User: The target is a TfoX/Sxy family protein, or possibly one domain of it, from a Candidatus Methanofastidiosa archaeon. Its sequence is: MSWNKSPPELIELFADLNEPFECERKKMFGYPVCYVNGNMFTGLYEDKIIIRLSNEEKEEALSKKELFGPFESMGKTMKQYVTIIDPLTKERSFIASWLNKSFEYTKSLPPKEKKKG

The starting binder is an antibody Fv with these heavy and light chains: VH: DVQLQESGPSLVKPSQTLSLTCSVTGDSITSGYWSWIRKFPGNRLEYMGYVGSRGREYYNPSLKSRISITRDTSKNQYYLDLNSVTTEDTATYYCANNGLKYWGQGTLVTVSA VL: DIVLTQSPATLSVTPGNSVSLSCRASQSVDQLLHWYQQKSHESPRLLIKAFGRRVSGIPSRFSGSGSGTDFTLSINSVETEDFGMYFCQQDAVRPYTFGGGTKLEIK

This is the structural model for those sequences.
Amino acid sequence: MSWNKSPPELIELFADLNEPFECERKKMFGYPVCYVNGNMFTGLYEDKIIIRLSNEEKEEALSKKELFGPFESMGKTMKQYVTIIDPLTKERSFIASWLNKSFEYTKSLPPKEKKKG
Amino acid sequence: DVQLQESGPSLVKPSQTLSLTCSVTGDSITSGYWSWIRKFPGNRLEYMGYVGSRGREYYNPSLKSRISITRDTSKNQYYLDLNSVTTEDTATYYCANNGLKYWGQGTLVTVSA
Amino acid sequence: DIVLTQSPATLSVTPGNSVSLSCRASQSVDQLLHWYQQKSHESPRLLIKAFGRRVSGIPSRFSGSGSGTDFTLSINSVETEDFGMYFCQQDAVRPYTFGGGTKLEIK
């Protein structure tokens, strides 16, 4: 399977902003992804950042259509996730704040056996 | 272990260019960004700038066009050039990695006639 | 530029007592504020990352709190190795800036 590569500057930003979180850093289909307790909380997909959110937080995020969109991959909507649109145009604190929400939510989920990256 | 070490002259004359090298071991400078920070007498710290992957750069506006941060990935080194120095550039210069977790030991550079 | 104002400039404390060091930002940095310790003739040591996250290996007597403009580094039961300079730093908005520091010294 061949997918569009993330911009190098997005890969750098993603790694930088995830530095505060104690998580496992892996690759999925060539994209960097981060796990906590065996559950993925964030990753890159093409030119977007994906984040796992509670239903309440997901509804809040998706109400802001200029900032967030659904995560769709291979013709399917991944219900647990949203995308941060155009992340290189956003302030660092905006992205970091939502990564923190995602991390805390995902950390609260039942632990899961680690997946190979 | 990531280790960073600064090297270069300890004395530079006014109007000259201050040139420093940071040698990195235990990680590759081809990813992430790599910073220079200085500490003035009196304990004031200033973030000077960085060089990132693919050579992208950011400089503190206070240094304007006087500063250049470059890299040589084949040597796993990155560099600070500060032009037209004055005595007010006397400071301890540090290199540091992304997130400023790993720092070099620092090198004191004195600018004096 | 975002100015980080640390107070007090000097804090004298007897080992075993607890202290709080203040860092106030001139505008919101959300939770993107970091704390460093620097002892004489040493490089800065990162203690607390953004979101109040203590770096692995840093003693649990260190904790960071705050959001927006007002931040606190707390040290419960100060030990003799804790004396030195403490700096806050923000990386929310370029240029990234440091506070002026607080010197923690023995009373």

What does the site look like?

Model: An acidic helical stretch carrying E12, D16 and E19 leads into a loop with P20, F21 and E22. Another helical stretch contributes R92, S93, A96, S97, N100, F103 and E104. Numbering is sequential along each chain, rather than by an antibody scheme. Binder residues are marked heavy or light, and the rest are the target's. All structures and binding effects here are computed estimates, untested by experiment.

User: Is heavy G32N with heavy S53Y likely to harm binding?

Model: Yes, the pair is predicted to be harmful. Heavy S53 hydrogen-bonds to target E12, whereas the tyrosine loses those bonds and only grazes D47. The new asparagine rests against E9, and the whole pose shifts. Losing the E12 bonds may matter, but the two mutations cannot be separated.

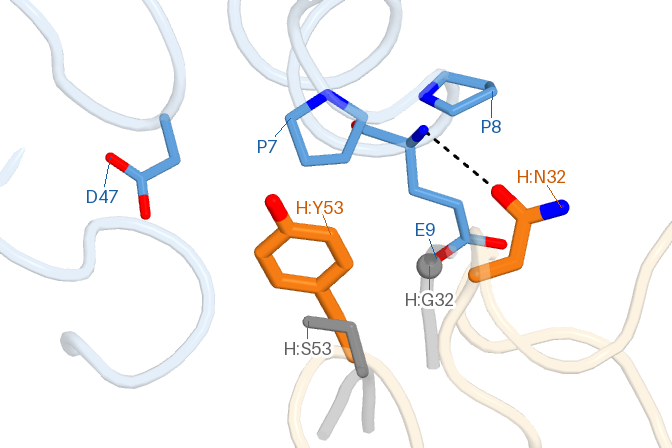
Heavy S53Y and G32N near target P7, P8, E9 and D47, with the old binder laid onto the new pose, old side chains gray, new ones orange and target residues blue. Here and below, any dashes link polar atoms that lie close in one sampled model; only those that persist from model to model count as bonds in the text.

User: Is light L32D an upgrade over the current lead, still the starting design?

Model: No, it is a large predicted downgrade. This CDR-L1 leucine lies against target R92, S93 and A96, and with aspartate the model finds no reliable binding arrangement. Despite the nearby arginine, a short charged group probably cannot replace leucine's nonpolar packing.

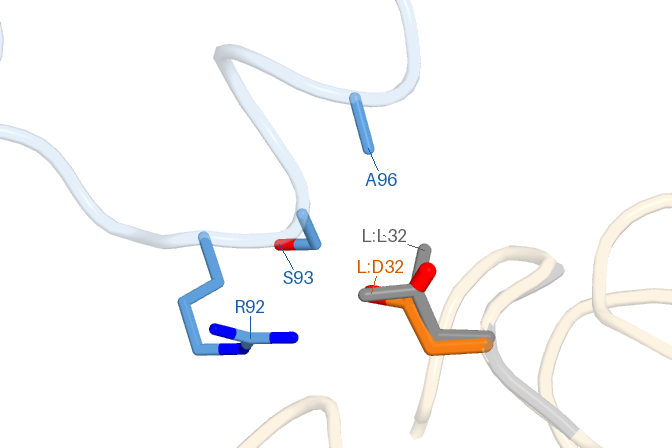
Light L32D overlaid on the earlier pose, beside target R92, S93 and A96.

User: Which way does affinity move with light L32I?

Model: Sharply downward, in the prediction, and again the complex cannot be placed with confidence. Isoleucine is as hydrophobic as leucine but branches closer to the backbone, which suggests that the fit against target R92, S93 and A96 depends on shape too.

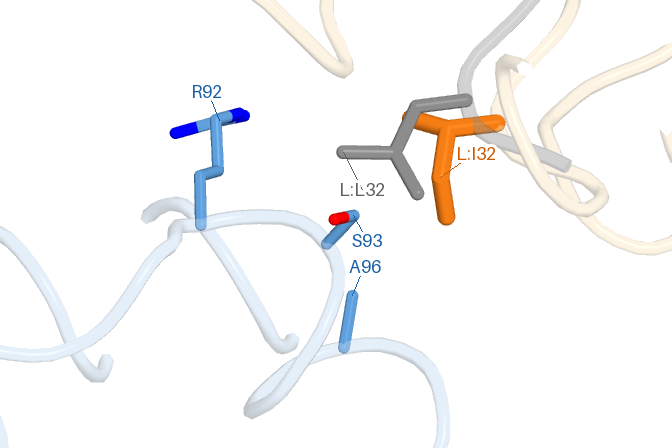
Light L32I beside target R92, S93 and A96.

User: Does light Y96F reduce binding?

Model: No, it increases predicted binding and gives a new lead. The CDR-L3 tyrosine hardly reaches target R92, while phenylalanine packs against it. Removing the hydroxyl plausibly lets the ring settle closer to the arginine.

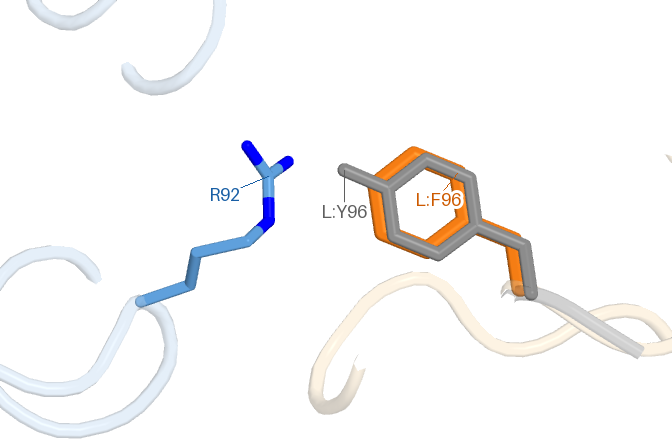
Light Y96F next to target R92.

User: Is the variant with heavy Y33R and light D30G better, worse or tied?

Model: Better, as modeled, so both mutations carry forward. In CDR-H1, tyrosine packing on target E12 and D16 gives way to an arginine salt bridge with D16, though near the positive R92. Light G30 gives up the aspartate's hydrogen bond to S97, and heavy S53 loses a backbone bond to E12. Positive charge should suit this acidic helix, but this variant cannot assign credit to either mutation.

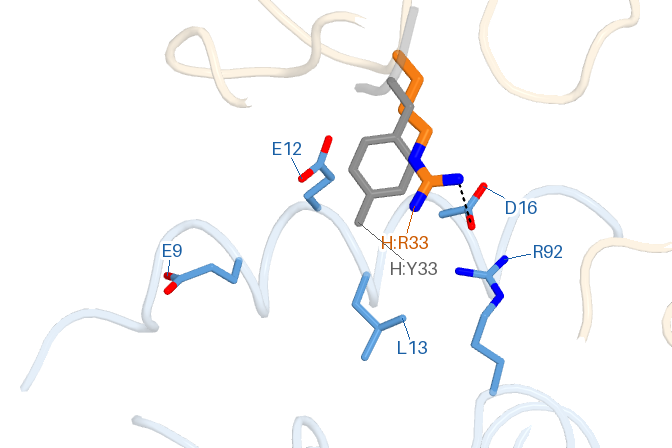
Heavy Y33R among target E9, E12, L13, D16 and R92.

User: How does heavy R33K with light L32F compare with the current lead?

Model: It is predicted to fall far short, with no dependable bound structure. Lysine keeps the charge but has less reach toward target D16, and phenylalanine adds bulk where leucine meets R92, S93 and A96. Either could be responsible.

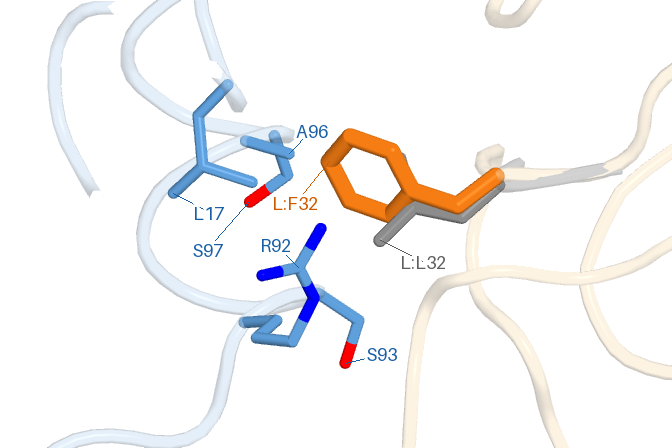
Light L32F overlaid on the earlier pose, with target L17, R92, S93, A96 and S97.

User: Is light G30N with light F51D likely to be harmful?

Model: Yes, likely very harmful, and the modeled docking becomes uncertain. Light G30 only brushes target S93, but light F51 in CDR-L2 sits against F21, A96, S97 and N100. A carboxylate in that partly nonpolar patch is the likelier problem, although the asparagine may contribute.

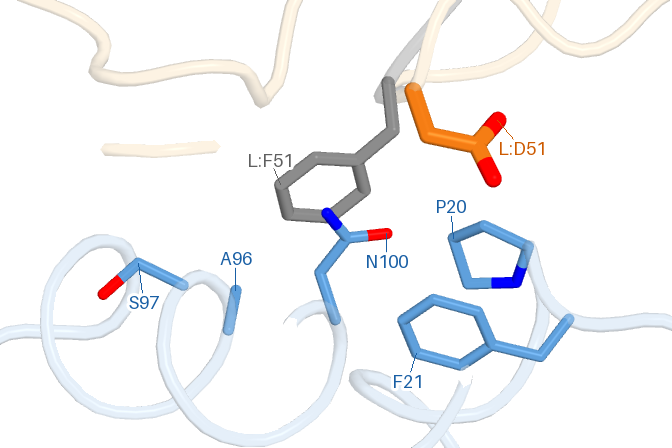
Light F51D overlaid on the earlier pose, with target P20, F21, A96, S97 and N100.

User: Is heavy N98R with light V29I an upgrade?

Model: Yes, it is a predicted upgrade and becomes the current lead. The CDR-H3 asparagine only skims the acidic helix, whereas arginine forms a salt bridge with target D16, despite lying near R92. Heavy R33 also gains a salt bridge to E19 and a hydrogen bond to the A15 backbone. Light residue 29 stays marginal at S93. The added charge pairing is a plausible explanation, though neither mutation appears alone.

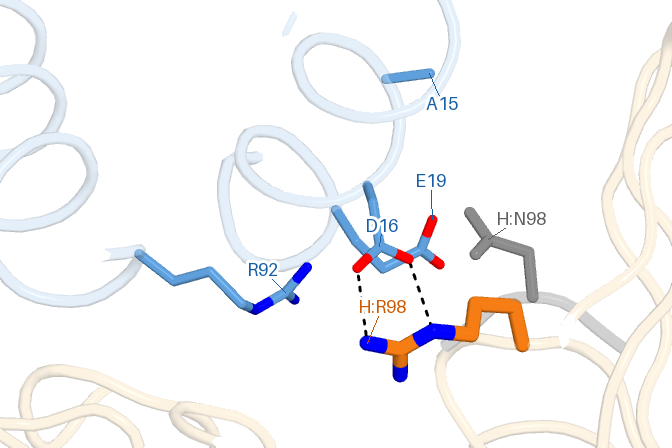
Heavy N98R with target A15, D16, E19 and R92.

User: Where does affinity go with heavy R98K and light F51S?

Model: Predicted affinity drops steeply, and no convincing complex emerges. Serine is too small to cover the patch around target F21 as the ring does, and lysine may not reproduce arginine's bridge to D16. Their separate costs are unknown.

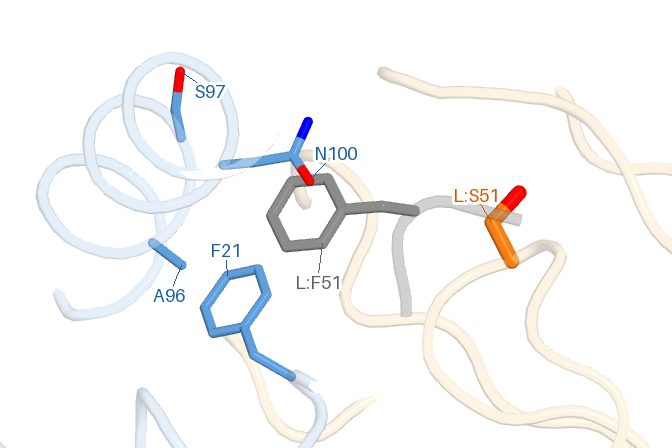
Light F51S facing target F21, A96, S97 and N100.

User: Does light K49I reduce binding?

Model: Yes, it reduces predicted binding. This framework lysine both packs against target P20 and hydrogen-bonds to its backbone. Isoleucine keeps the packing but has no side-chain donor. Heavy R33 also loses its bond to A15, and heavy G99 its backbone bond to E19, so the lysine may help seat both chains.

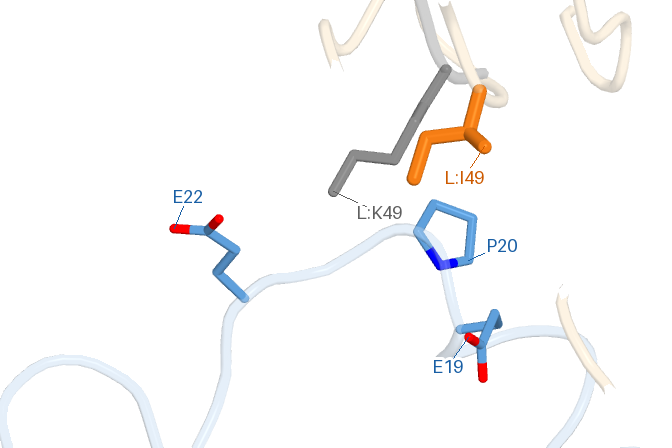
Light K49I beside target E19, P20 and E22.

User: Better, worse or tied for heavy Y50F with light F51V?

Model: Much worse by prediction, with no trustworthy pose. Heavy Y50 in CDR-H2 hydrogen-bonds to target E12 through a hydroxyl that phenylalanine lacks. Valine keeps light position 51 nonpolar but offers much less surface to F21 and its neighbors. Both losses could count.

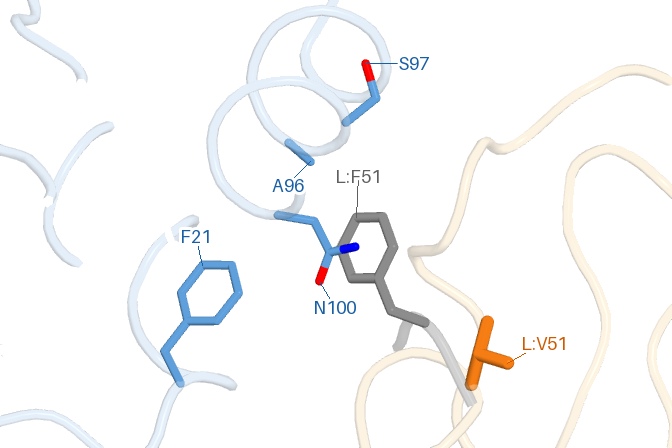
Light F51V facing target F21, A96, S97 and N100.

User: How does the reversion heavy R33Y compare with the current lead?

Model: It falls well short in predicted affinity. Tyrosine contacts and hydrogen-bonds to target E12, but the salt bridges to D16 and E19 and the bond to A15 vanish, as does the heavy G99 bond to E19. This single change shows that the arginine matters in the current lead, probably by engaging several acidic residues at once.

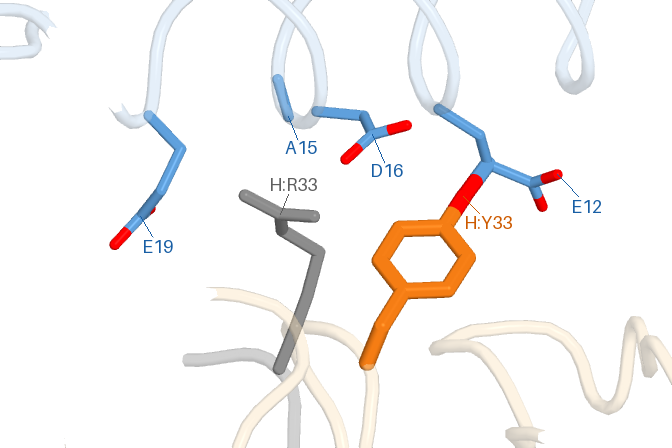
Heavy R33Y with target E12, A15, D16 and E19.

User: Is heavy R33H likely to hurt binding?

Model: Yes, it likely does. Histidine also turns to target E12, and heavy R54 gains a backbone bond there. Being shorter and mostly uncharged, histidine apparently cannot make up for the lost bridges to D16 and E19.

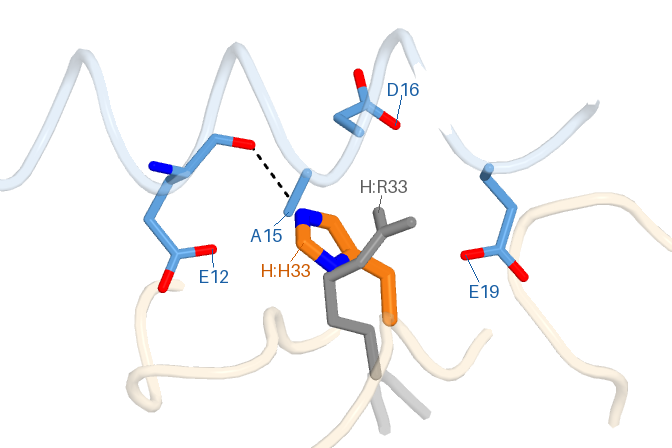
Heavy R33H with target E12, A15, D16 and E19.

User: Is heavy R33Q with heavy R56G an upgrade?

Model: No, the model makes it a downgrade. Glutamine trades both salt bridges for a hydrogen bond to target E12, and glycine gives up faint contacts with P8, E9 and E12. Light K49 also loses its bond to P20. The result fits the other neutral residues at heavy 33, though glycine may share the cost.

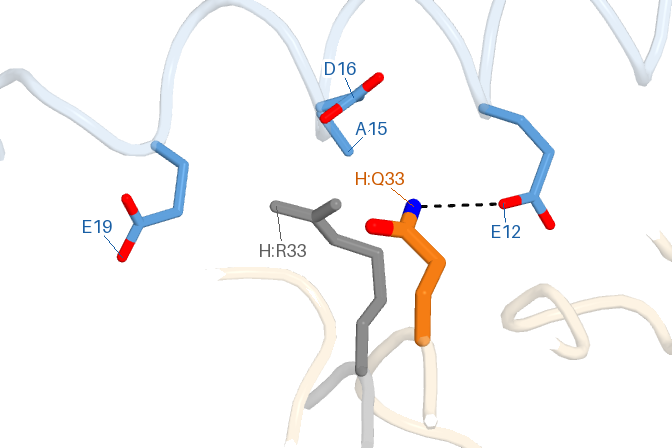
Heavy R33Q with target E12, A15, D16 and E19.

User: Which way does affinity move with the reversion light F96Y?

Model: Downward, according to the model. With the hydroxyl restored, the ring again makes only glancing contact with target R92, and the heavy G99 bond to E19 is lost. Phenylalanine is thus favored in two different backgrounds.

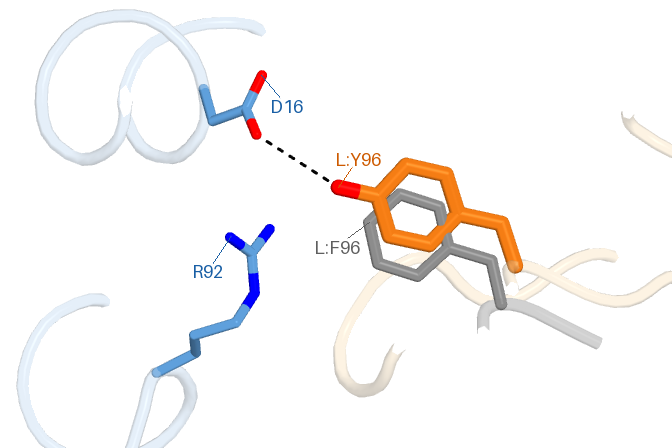
Light F96Y near target D16 and R92.

User: Does heavy R56Y reduce binding?

Model: No, computed binding increases, and this variant takes the lead. The CDR-H2 arginine has only fleeting contact with target P8, E9 and E12, while tyrosine packs against E12. Heavy R33 adds a salt bridge to E12 as well. A ring that makes steady contact seems more useful here than a charge without a firm partner.

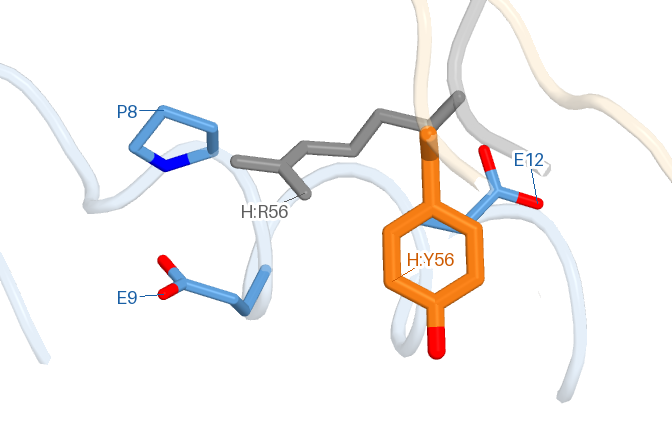
Heavy R56Y near target P8, E9 and E12.

User: Is light R94F better, worse or tied?

Model: Far worse, as predicted. The CDR-L3 arginine sits near target R92, so removing it might be expected to ease repulsion. But phenylalanine finds no lasting contact, and heavy R33 and heavy Y50 lose their hold on E12, even as heavy Y58 moves against it. The arginine may support the neighboring heavy loops, but its own target contacts do not explain the drop.

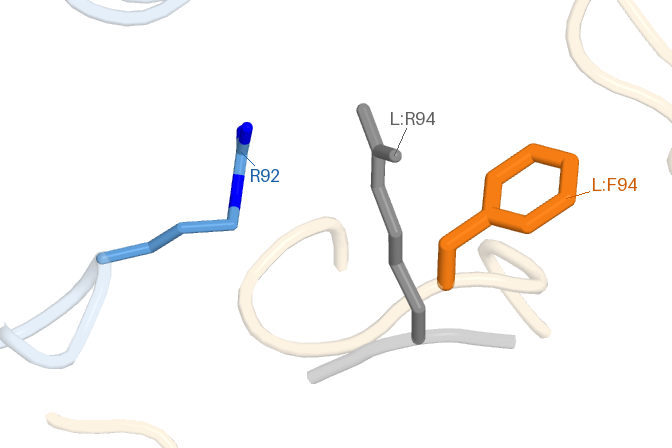
Light R94F near target R92.

User: How does light F51L compare with the current lead?

Model: Its expected affinity is far lower. Leucine keeps contact with target F21 and N100 but misses A96 and S97, and light F96 loses its packing on R92. The patch appears to need the ring's full breadth, consistent with the aspartate, serine and valine variants.

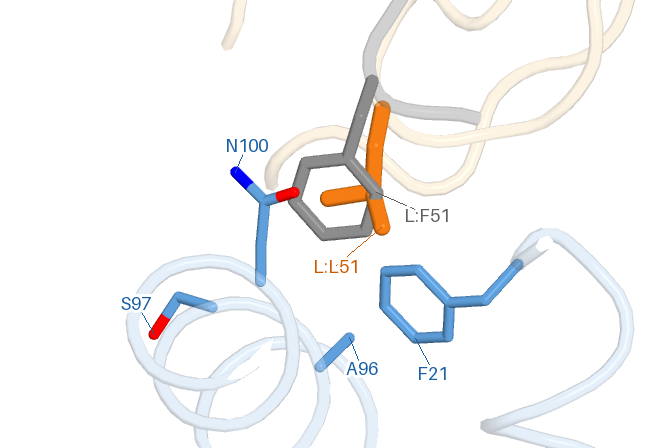
Light F51L facing target F21, A96, S97 and N100.

User: Which design is best overall?

Model: The lead carrying heavy Y33R, N98R and R56Y with light V29I, D30G and Y96F. It is predicted to bind far better than the start, with a confidently modeled interface. Its sequences are: VH: DVQLQESGPSLVKPSQTLSLTCSVTGDSITSGRWSWIRKFPGNRLEYMGYVGSRGYEYYNPSLKSRISITRDTSKNQYYLDLNSVTTEDTATYYCANRGLKYWGQGTLVTVSA VL: DIVLTQSPATLSVTPGNSVSLSCRASQSIGQLLHWYQQKSHESPRLLIKAFGRRVSGIPSRFSGSGSGTDFTLSINSVETEDFGMYFCQQDAVRPFTFGGGTKLEIK

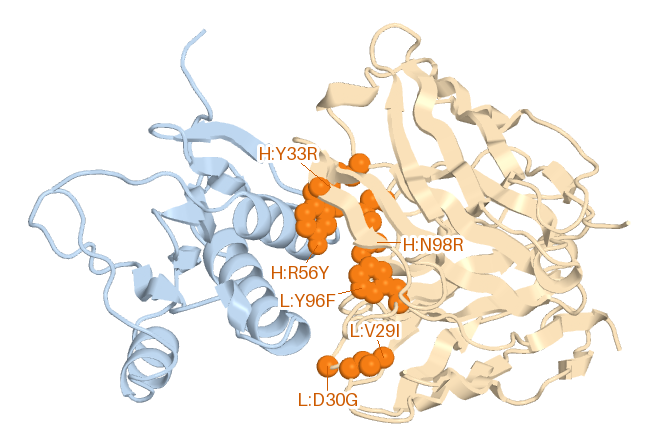
The whole final complex, with the target pale blue, the binder pale orange and side chains that differ from the start as orange spheres.

User: What does this target want from a binder?

Model: On the acidic helix, the predictions favor long, positive side chains. Arginine at heavy 33 bridges target E12, D16 and E19, and arginine at heavy 98 adds a bridge to D16, though its benefit is not isolated. Tyrosines at heavy 50 and 56 pack against E12, the former also donating a hydrogen bond.

Elsewhere they favor closely fitted nonpolar groups: leucine at light 32 against R92, S93 and A96, phenylalanine at light 51 across F21, A96, S97 and N100, and phenylalanine at light 96 against R92. Lysine at light 49 secures the P20 backbone and pairs with E22. Light R53, never varied, bonds to N100 and E104.

The predictions argue against neutral residues at heavy 33, a smaller side chain at light 51, a hydroxyl on the ring at light 96, and loss of the donor at light 49. They also warn against seemingly safe changes, such as isoleucine for light L32, or phenylalanine for light R94 to remove an apparent charge clash.